A tryptophan on a β-strand is the landmark of this site on the antibiotic biosynthesis monooxygenase from Pseudomonadota, where the strand adjoins a patch of helices and loops. The binder was a nanobody of 119 residues. All structures and outcomes here were computed, and none rests on a binding measurement.

Target sequence: MNEAMEITTFQLAKGITMKGFIAANTDVDEWLKKQPGFILRCICKGRDGRIIDMLLWRSAREGQRAASSIMTELSESPVHAAIDRSTVDWSIRTLWHRIDGSMT

Starting nanobody: QVQLVESGGGLVQPGGSLRLSCAASGSVSSFAFVGWYRQAPGEQRESVASMSKAGVTFYADSVKGRFTISRDNAKNTVALQMNSLKPEDTAVYYCHALLFADGSSRNYWGQGTQVTVSS

Structure prediction before any mutation:
């Protein structure tokens, strides 16, 4: 019943810029908003140029279901061509601790 | 734990065809992605063709219409049919698999098979 963090790191495909990668995620973002258990997504770039893509889910099961279905449900997404899949490091783990900052 | 073994490389004339095969020790239907990369001398390794678990295929622009990736779950193999071969297709071709298991990913590579296209 614990929330889960999904972390994916990878290199962009040859010729893909960070702005191009973010644009290639428009359909993924809309799809994620409809997935059961989706809480938030943050994308940044590490010092070595690898993308760090972090998602938070209400449960690991929901995150794993979404990860396993994205290839079928978004098979035509431009995001797939933007990623060098040989460089992907993916994990999903249940949270042990979370605090949230004030929105006010 | 997953082993990938390529076969089917060789020397072929321009315009010819070759079929590469990759035998896997694990179930190919369980891989999140499986596919082929190639590397020519002095160049970076590049993606050639890949297939998702759901069977969706992806190709480099330079091989579209000439190469076809396929998967045989009963034989536990992945194949690359290469038609209309050009000298620029000369490279070592590697089978690659990406597996998601136990909340983590694993990358597996074969040893490579040489493809040489020359007149």
């Amino acid at each position: 019943m614990n929330e889960a963090m999904e972390i994916t790191t990878f290199q962009l495909a040859k010729g893909i810029t960070m702005k191009g990668f973010i644009a290639a995620n428009t359909d993924v973002d809309e799809w994620l908003k409809k997935q059961p258990g989706f809480i938030l997504r943050c994308i940044c770039k590490g010092r070595d140029g690898r993308i760090i893509d972090m998602l938070l889910w209400r449960s690991a099961r929901e995150g794993q279901r979404a990860a396993s279905s994205i290839m079928t449900e978004l098979s035509e997404s431009p995001v797939h061509a933007a990623i060098d899949r040989s460089t992907v490091d993916w994990s999903i783990r249940t949270l042990w601790h979370r605090i949230d900052g004030s929105m006010t | 734990q997953v082993q990938l073994v390529e076969s089917g490389g060789g020397l072929v004339q321009p315009g010819g065809s070759l079929r590469l095969s990759c035998a896997a020790s694990g179930s190919v239907s369980s891989f999140a992605f499986v596919g082929w990369y190639r590397q020519a001398p002095g160049e970076q390794r590049e993606s050639v063709a890949s297939m998702s678990k759901a069977g969706v295929t992806f190709y480099a622009d330079s091989v579209k219409g000439r190469f076809t990736i396929s998967r045989d779950n009963a034989k536990n193999t992945v194949a690359l049919q290469m038609n209309s071969l050009k000298p620029e297709d000369t490279a070592v071709y590697y089978c690659h698999a990406l597996l998601f298991a136990d909340g983590s990913s694993r990358n597996y590579w074969g040893q490579g098979t040489q493809v040489t296209v020359s007149s």

Numbering is sequential along each chain and follows no antibody scheme. At the start, the binder's CDR3 ran along target residues Val88 to Arg93, including that tryptophan, Trp90. CDR1 and CDR2 met the target's Met71, Ser75, His80 and Arg85, while framework Tyr37 and Trp109 lay against target Ser86. Each trial mutated the parent sequence, meaning the best nanobody up to that point.

The first trial was F100M in CDR3, where the phenylalanine had packed on target Trp90. Against the parent sequence, predicted binding was stronger, and the mutation was kept. Methionine packed on the same tryptophan, so the contacts do not explain the gain. A flexible, sulfur-containing chain may fit the indole ring more comfortably than a rigid phenyl group.

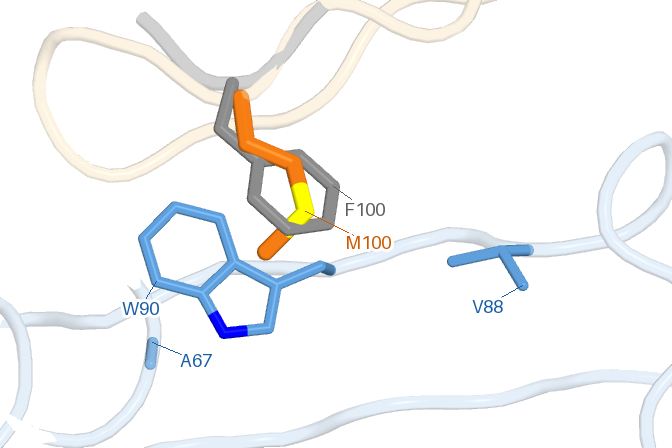
F100M with target Ala67, Val88 and Trp90, the old side chain in gray, the new one in orange and target residues in blue. In every panel, a dashed line is a polar contact in that particular model; the description keeps to bonds found in a majority of the models.

Trial 2 combined K53I/G103S. Lys53 in CDR2 had no lasting target contact, while Gly103 in CDR3 hydrogen-bonded through its backbone to target Ile92 and Arg93. The computed call was better, and both mutations were carried forward. Ile53 packed on target Met71, and Ser103 preserved the backbone bonds. Binder Phe33 gained contact with target His80, Ala54 with target Thr72, and the Asp102 backbone with target Gln64, although Ser104 lost its hydrogen bond to target Arg93. Added nonpolar packing is a plausible cause, but neither mutation was tested alone.

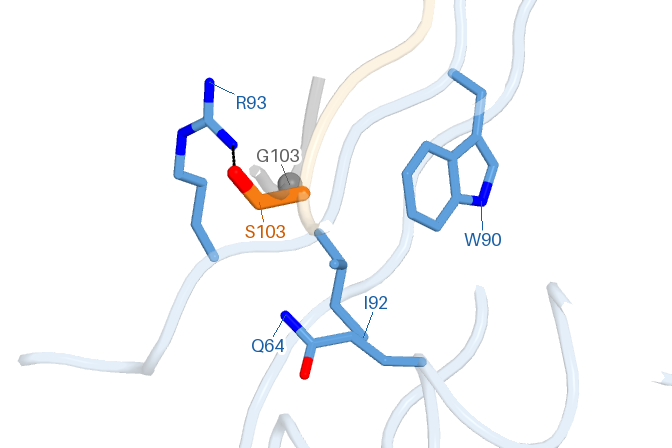
G103S with target Gln64, Trp90, Ile92 and Arg93.

In trial 3, S104E replaced a CDR3 serine that only grazed target Trp90, Ser91 and Arg93. Predicted binding stayed about flat, and the parent sequence stood. The glutamate packed on target Ser91 and formed a salt bridge with Arg93. The ion pair may have repaid little more than the cost of taking water away from its charges.

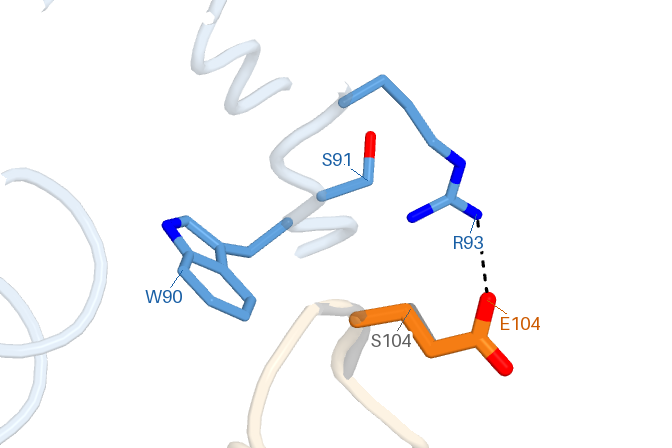
S104E with target Trp90, Ser91 and Arg93.

Trial 4 paired S52V/S104A, changing that same serine and one in CDR2 that brushed target Met71. In simulations, the variant bound far less favorably than the parent sequence and was dropped. Ala104 remained marginal, while Val52 packed on target Met71 and binder Phe33 lost both Met71 and His80. This suggested crowding near the methionine, although the trial could not separate the mutations.

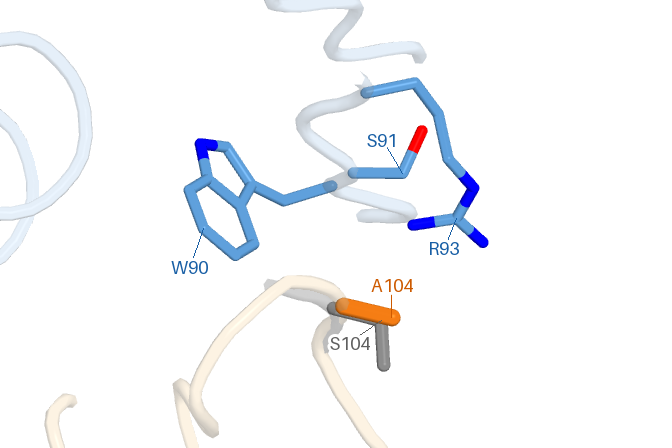
S104A with target Trp90, Ser91 and Arg93.

Trial 5 made S105N in CDR3, where the serine packed on target Trp90 and hydrogen-bonded to its backbone. Relative to the parent sequence, modelled binding was weaker, so serine stayed. Asparagine kept those interactions and reached target Val88 and Asp89, and binder Ser103 gained packing on target Ile92. However, binder Leu98 came off target Val88, and Phe33 off target His80. The larger side chain probably shifted the binder at the expense of existing packing.

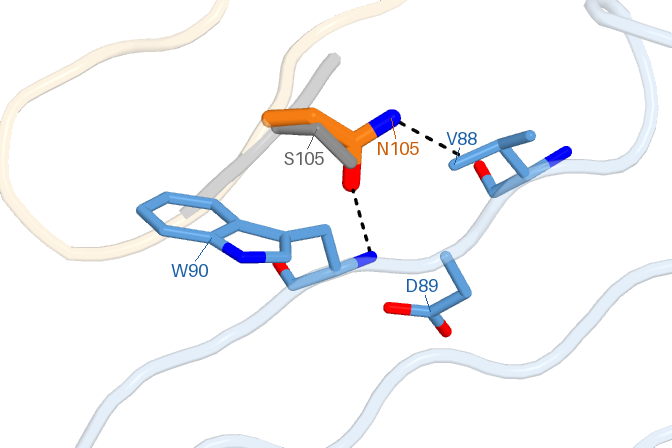
S105N with target Val88, Asp89 and Trp90.

H96Y, in trial 6, changed a histidine at the base of CDR3 that rested on target Ser86. The prediction came out far worse, and the mutation was discarded. The variant could not be placed reliably on the target, leaving no new contacts to read. With binder Tyr37 and Trp109 also around that serine, the site may demand a close fit that tyrosine could not provide.

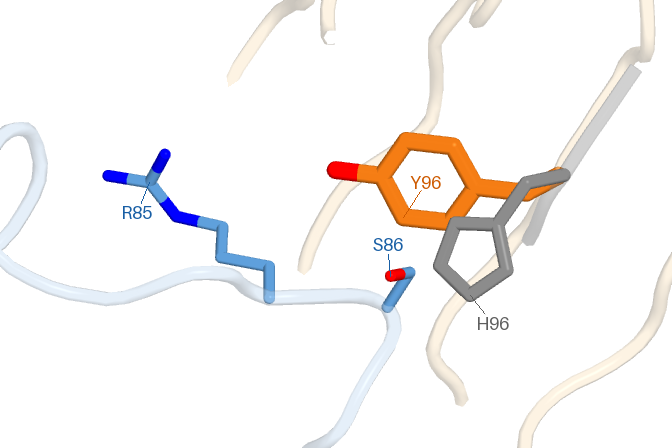
H96Y with target Arg85 and Ser86.

Trial 7 introduced N107E in CDR3, whose asparagine hydrogen-bonded to the backbone of target Val88. Expected binding fell sharply, and the parent sequence was retained. No dependable binding arrangement emerged. An asparagine amide can donate a hydrogen bond to a backbone carbonyl, whereas a charged glutamate cannot, which may account for the loss.

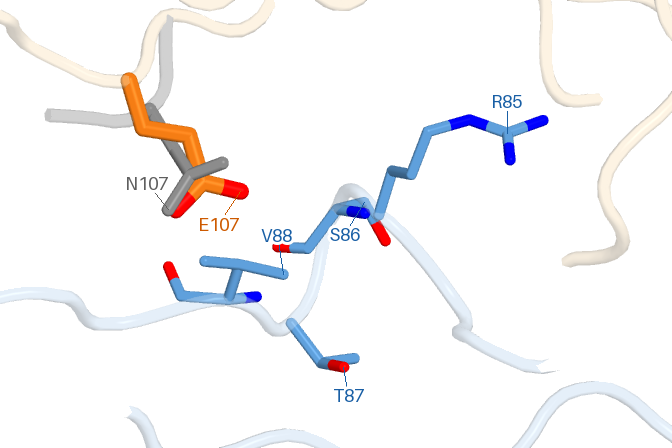
N107E, overlaid on the earlier design's pose, with target Arg85, Ser86, Thr87 and Val88.

Trial 8 was H96E/S103N. His96 sat against target Ser86, and the Ser103 backbone bonded to target Ile92 and Arg93. The modelled variant bound much less favorably than the parent sequence and was set aside. Its position on the target was uncertain. Losing the histidine could have been enough, given H96Y, but the asparagine's share is unknown.

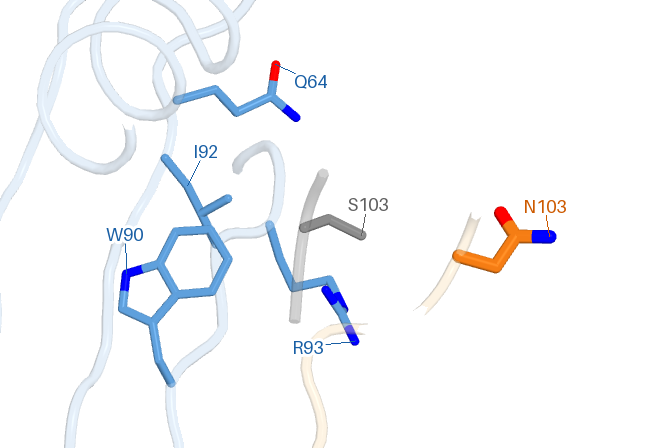
S103N, overlaid on the earlier design's pose, with target Gln64, Trp90, Ile92 and Arg93.

Trial 9 brought in H96D/S104D, replacing the histidine on target Ser86 and the serine that skimmed target Trp90, Ser91 and Arg93. Compared with the parent sequence, predicted binding was far weaker, and neither mutation was kept. Again the complex had no trustworthy geometry. Since position 104 had tolerated glutamate, suspicion fell on position 96, where histidine's particular shape and hydrogen-bonding ability may be hard to replace.

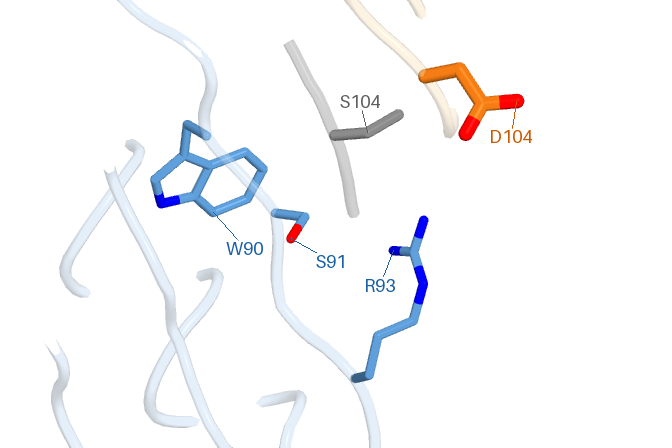
S104D, overlaid on the earlier design's pose, with target Trp90, Ser91 and Arg93.

Trial 10 tested F33N in CDR1, where the ring packed on target Met71, His80 and Arg85. The computed verdict was worse, so phenylalanine remained. Asparagine hydrogen-bonded to Arg85 and packed on it, but reached neither Met71 nor His80. The polar contact apparently could not replace a broad ring spanning the patch.

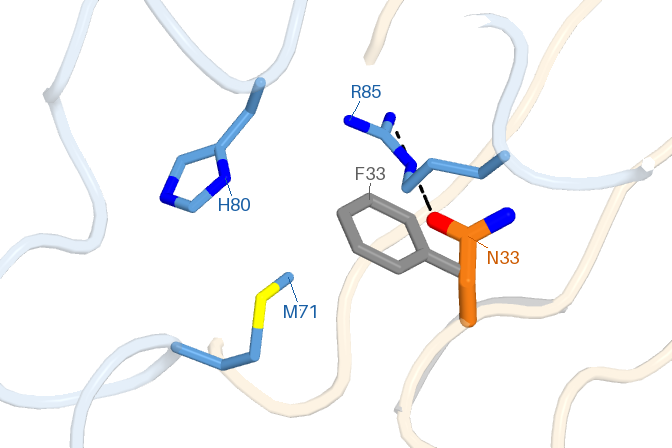
F33N with target Met71, His80 and Arg85.

Trial 11 took S52V alone, at the CDR2 serine lightly touching target Met71. Predicted binding dropped steeply, and the mutation was rejected. Valine packed on the methionine, while binder Phe33 again lost target His80. This mutation was therefore sufficient for a loss like that in trial 4. Its branched side chain may have crowded the neighboring ring, or the serine hydroxyl may have supported the loop.

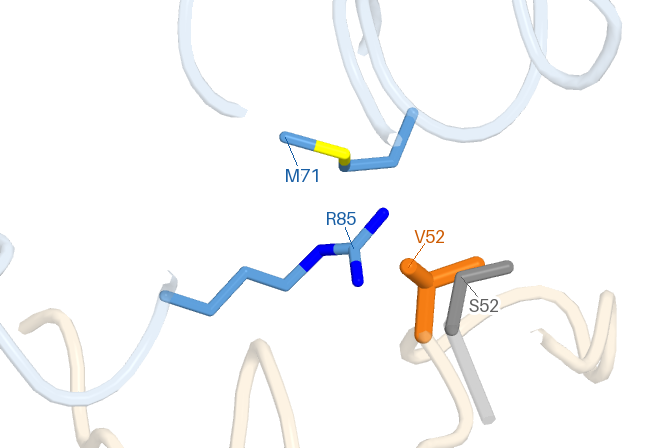
S52V with target Met71 and Arg85.

Trial 12 combined L98R/M100F in CDR3, where leucine packed on target Val88 and methionine on target Trp90. In simulations, this variant bound far less favorably than the parent sequence, which was left unchanged. Both new residues kept those partners, but binder Phe33, Ile53 and Ala54 lost target His80, Met71 and Thr72, respectively. Restoring phenylalanine undid the first trial's favorable mutation, and arginine probably suited a nonpolar valine poorly. Their separate costs were not resolved.

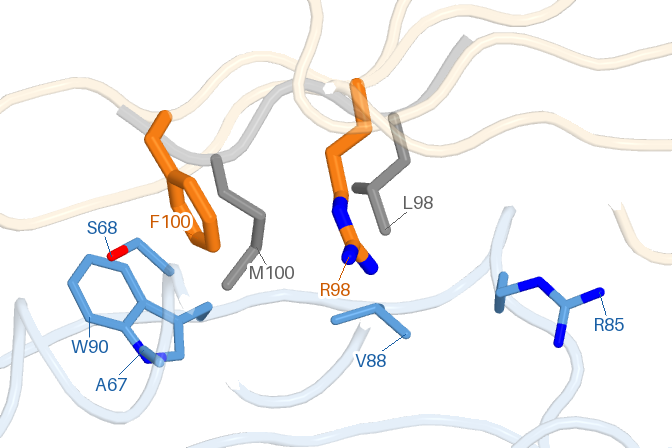
L98R/M100F with target Ala67, Ser68, Arg85, Val88 and Trp90.

In trial 13, F58K replaced a CDR2 ring lying on target His80, Ala81 and Arg85. Against the parent sequence, modelled binding was much weaker, and the mutation was not adopted. Lysine packed on Ala81 and hydrogen-bonded to its backbone, but gave up His80 and Arg85. Reduced nonpolar cover and a positive charge near the arginine were likely penalties.

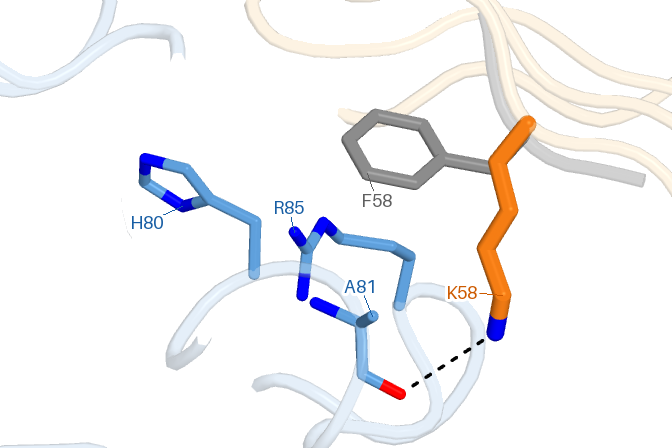
F58K with target His80, Ala81 and Arg85.

Trial 14 was F33W/D102R. Phe33 packed on target Met71, His80 and Arg85, and Asp102 in CDR3 bonded through its backbone to target Gln64. The predicted call was better, and this variant became the parent sequence. Both new residues kept the same partners. The larger indole may have covered the helical patch more fully, but the charge reversal could also have contributed, and neither mutation was isolated.

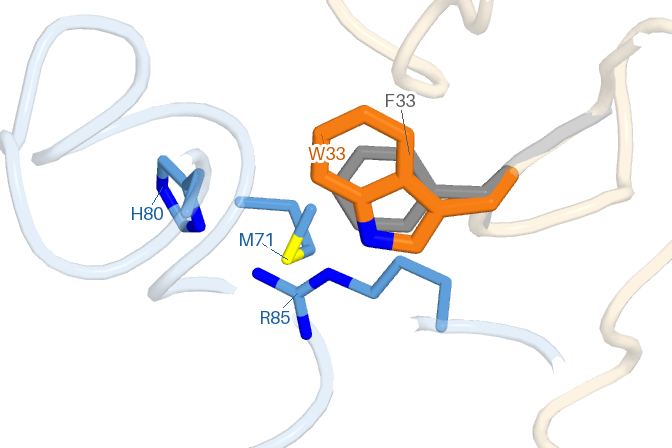
F33W with target Met71, His80 and Arg85.

Trial 15 paired F58I/S103L. Phe58 now lay on target His80 and Ala81, while Ser103 hydrogen-bonded to target Gln64 and, through its backbone, to Ile92 and Arg93. Computed binding was about level, so the parent sequence stayed. Isoleucine retained the ring's partners, leucine kept the backbone bonds but lost Gln64, and binder Ser104 gained packing on target Ser91. Unless opposing effects cancelled, position 58 needed nonpolar bulk more than aromaticity, and position 103 worked mainly through its backbone.

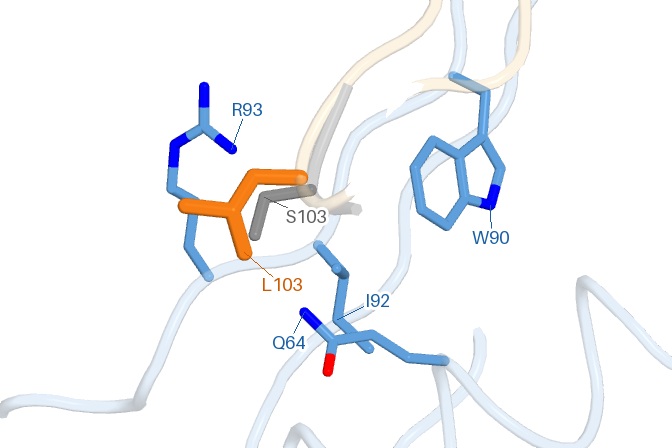
S103L with target Gln64, Trp90, Ile92 and Arg93.

Trial 16 made R102H, at the arginine whose backbone bonded to target Gln64. In simulations, the variant bound about as favorably as the parent sequence and did not replace it. Histidine preserved that bond, although binder Val56 lost target Glu76 and Ser103 lost target Gln64. Arginine itself therefore seemed dispensable, as fits a contact made by the main chain.

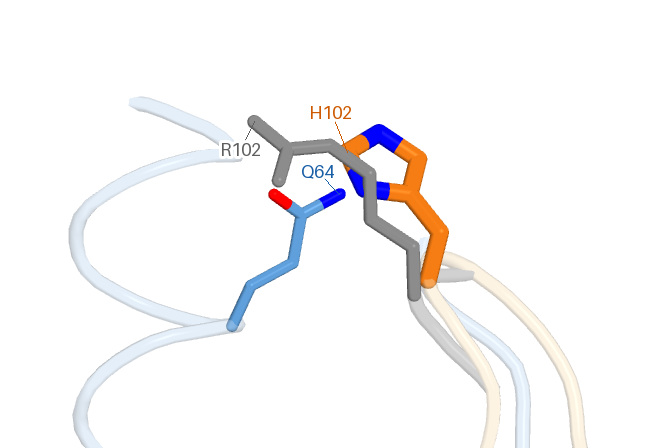
R102H with target Gln64.

The best design overall came from trial 14 and carried F33W/K53I/F100M/D102R/G103S. It was predicted to bind far better than the starting nanobody, with a confidently modelled interface.

Final nanobody: QVQLVESGGGLVQPGGSLRLSCAASGSVSSFAWVGWYRQAPGEQRESVASMSIAGVTFYADSVKGRFTISRDNAKNTVALQMNSLKPEDTAVYYCHALLMARSSSRNYWGQGTQVTVSS

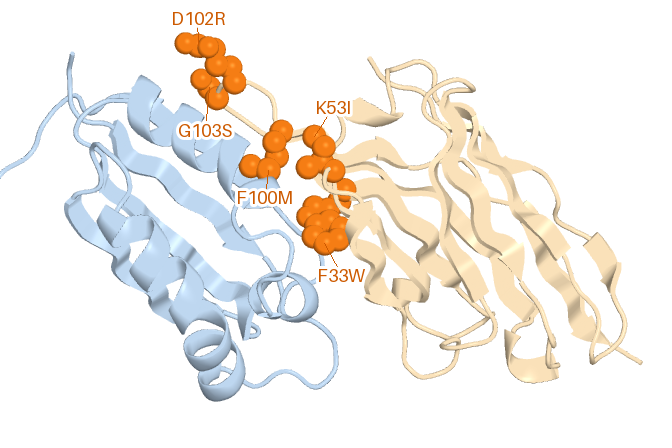
The whole final complex, with the target in pale blue, the binder in pale orange and side chains that differ from the start as orange spheres.

For this target, the predictions favor nonpolar cover over the helical patch and backbone pairing along the strand. On the binder, that means a large aromatic at 33 across target Met71, His80 and Arg85, a hydrophobic residue at 58, and a small serine at 52. Isoleucine at 53 also packed on target Met71, though its own contribution was not isolated. Along CDR3, they favor histidine at 96 against target Ser86, leucine at 98 on target Val88, methionine at 100 and serine at 105 on target Trp90, and asparagine at 107 for the target's Val88 backbone. Framework Tyr37 and Trp109 contacted target Ser86 but were never varied.

Binder positions 102 to 104 appeared more tolerant, with the backbone bonds to target Gln64, Ile92 and Arg93 surviving several side-chain changes. The predictions argue against replacing His96, putting charge at 58 or 107, adding bulk at 52 or 105, and trading established packing for a new hydrogen bond.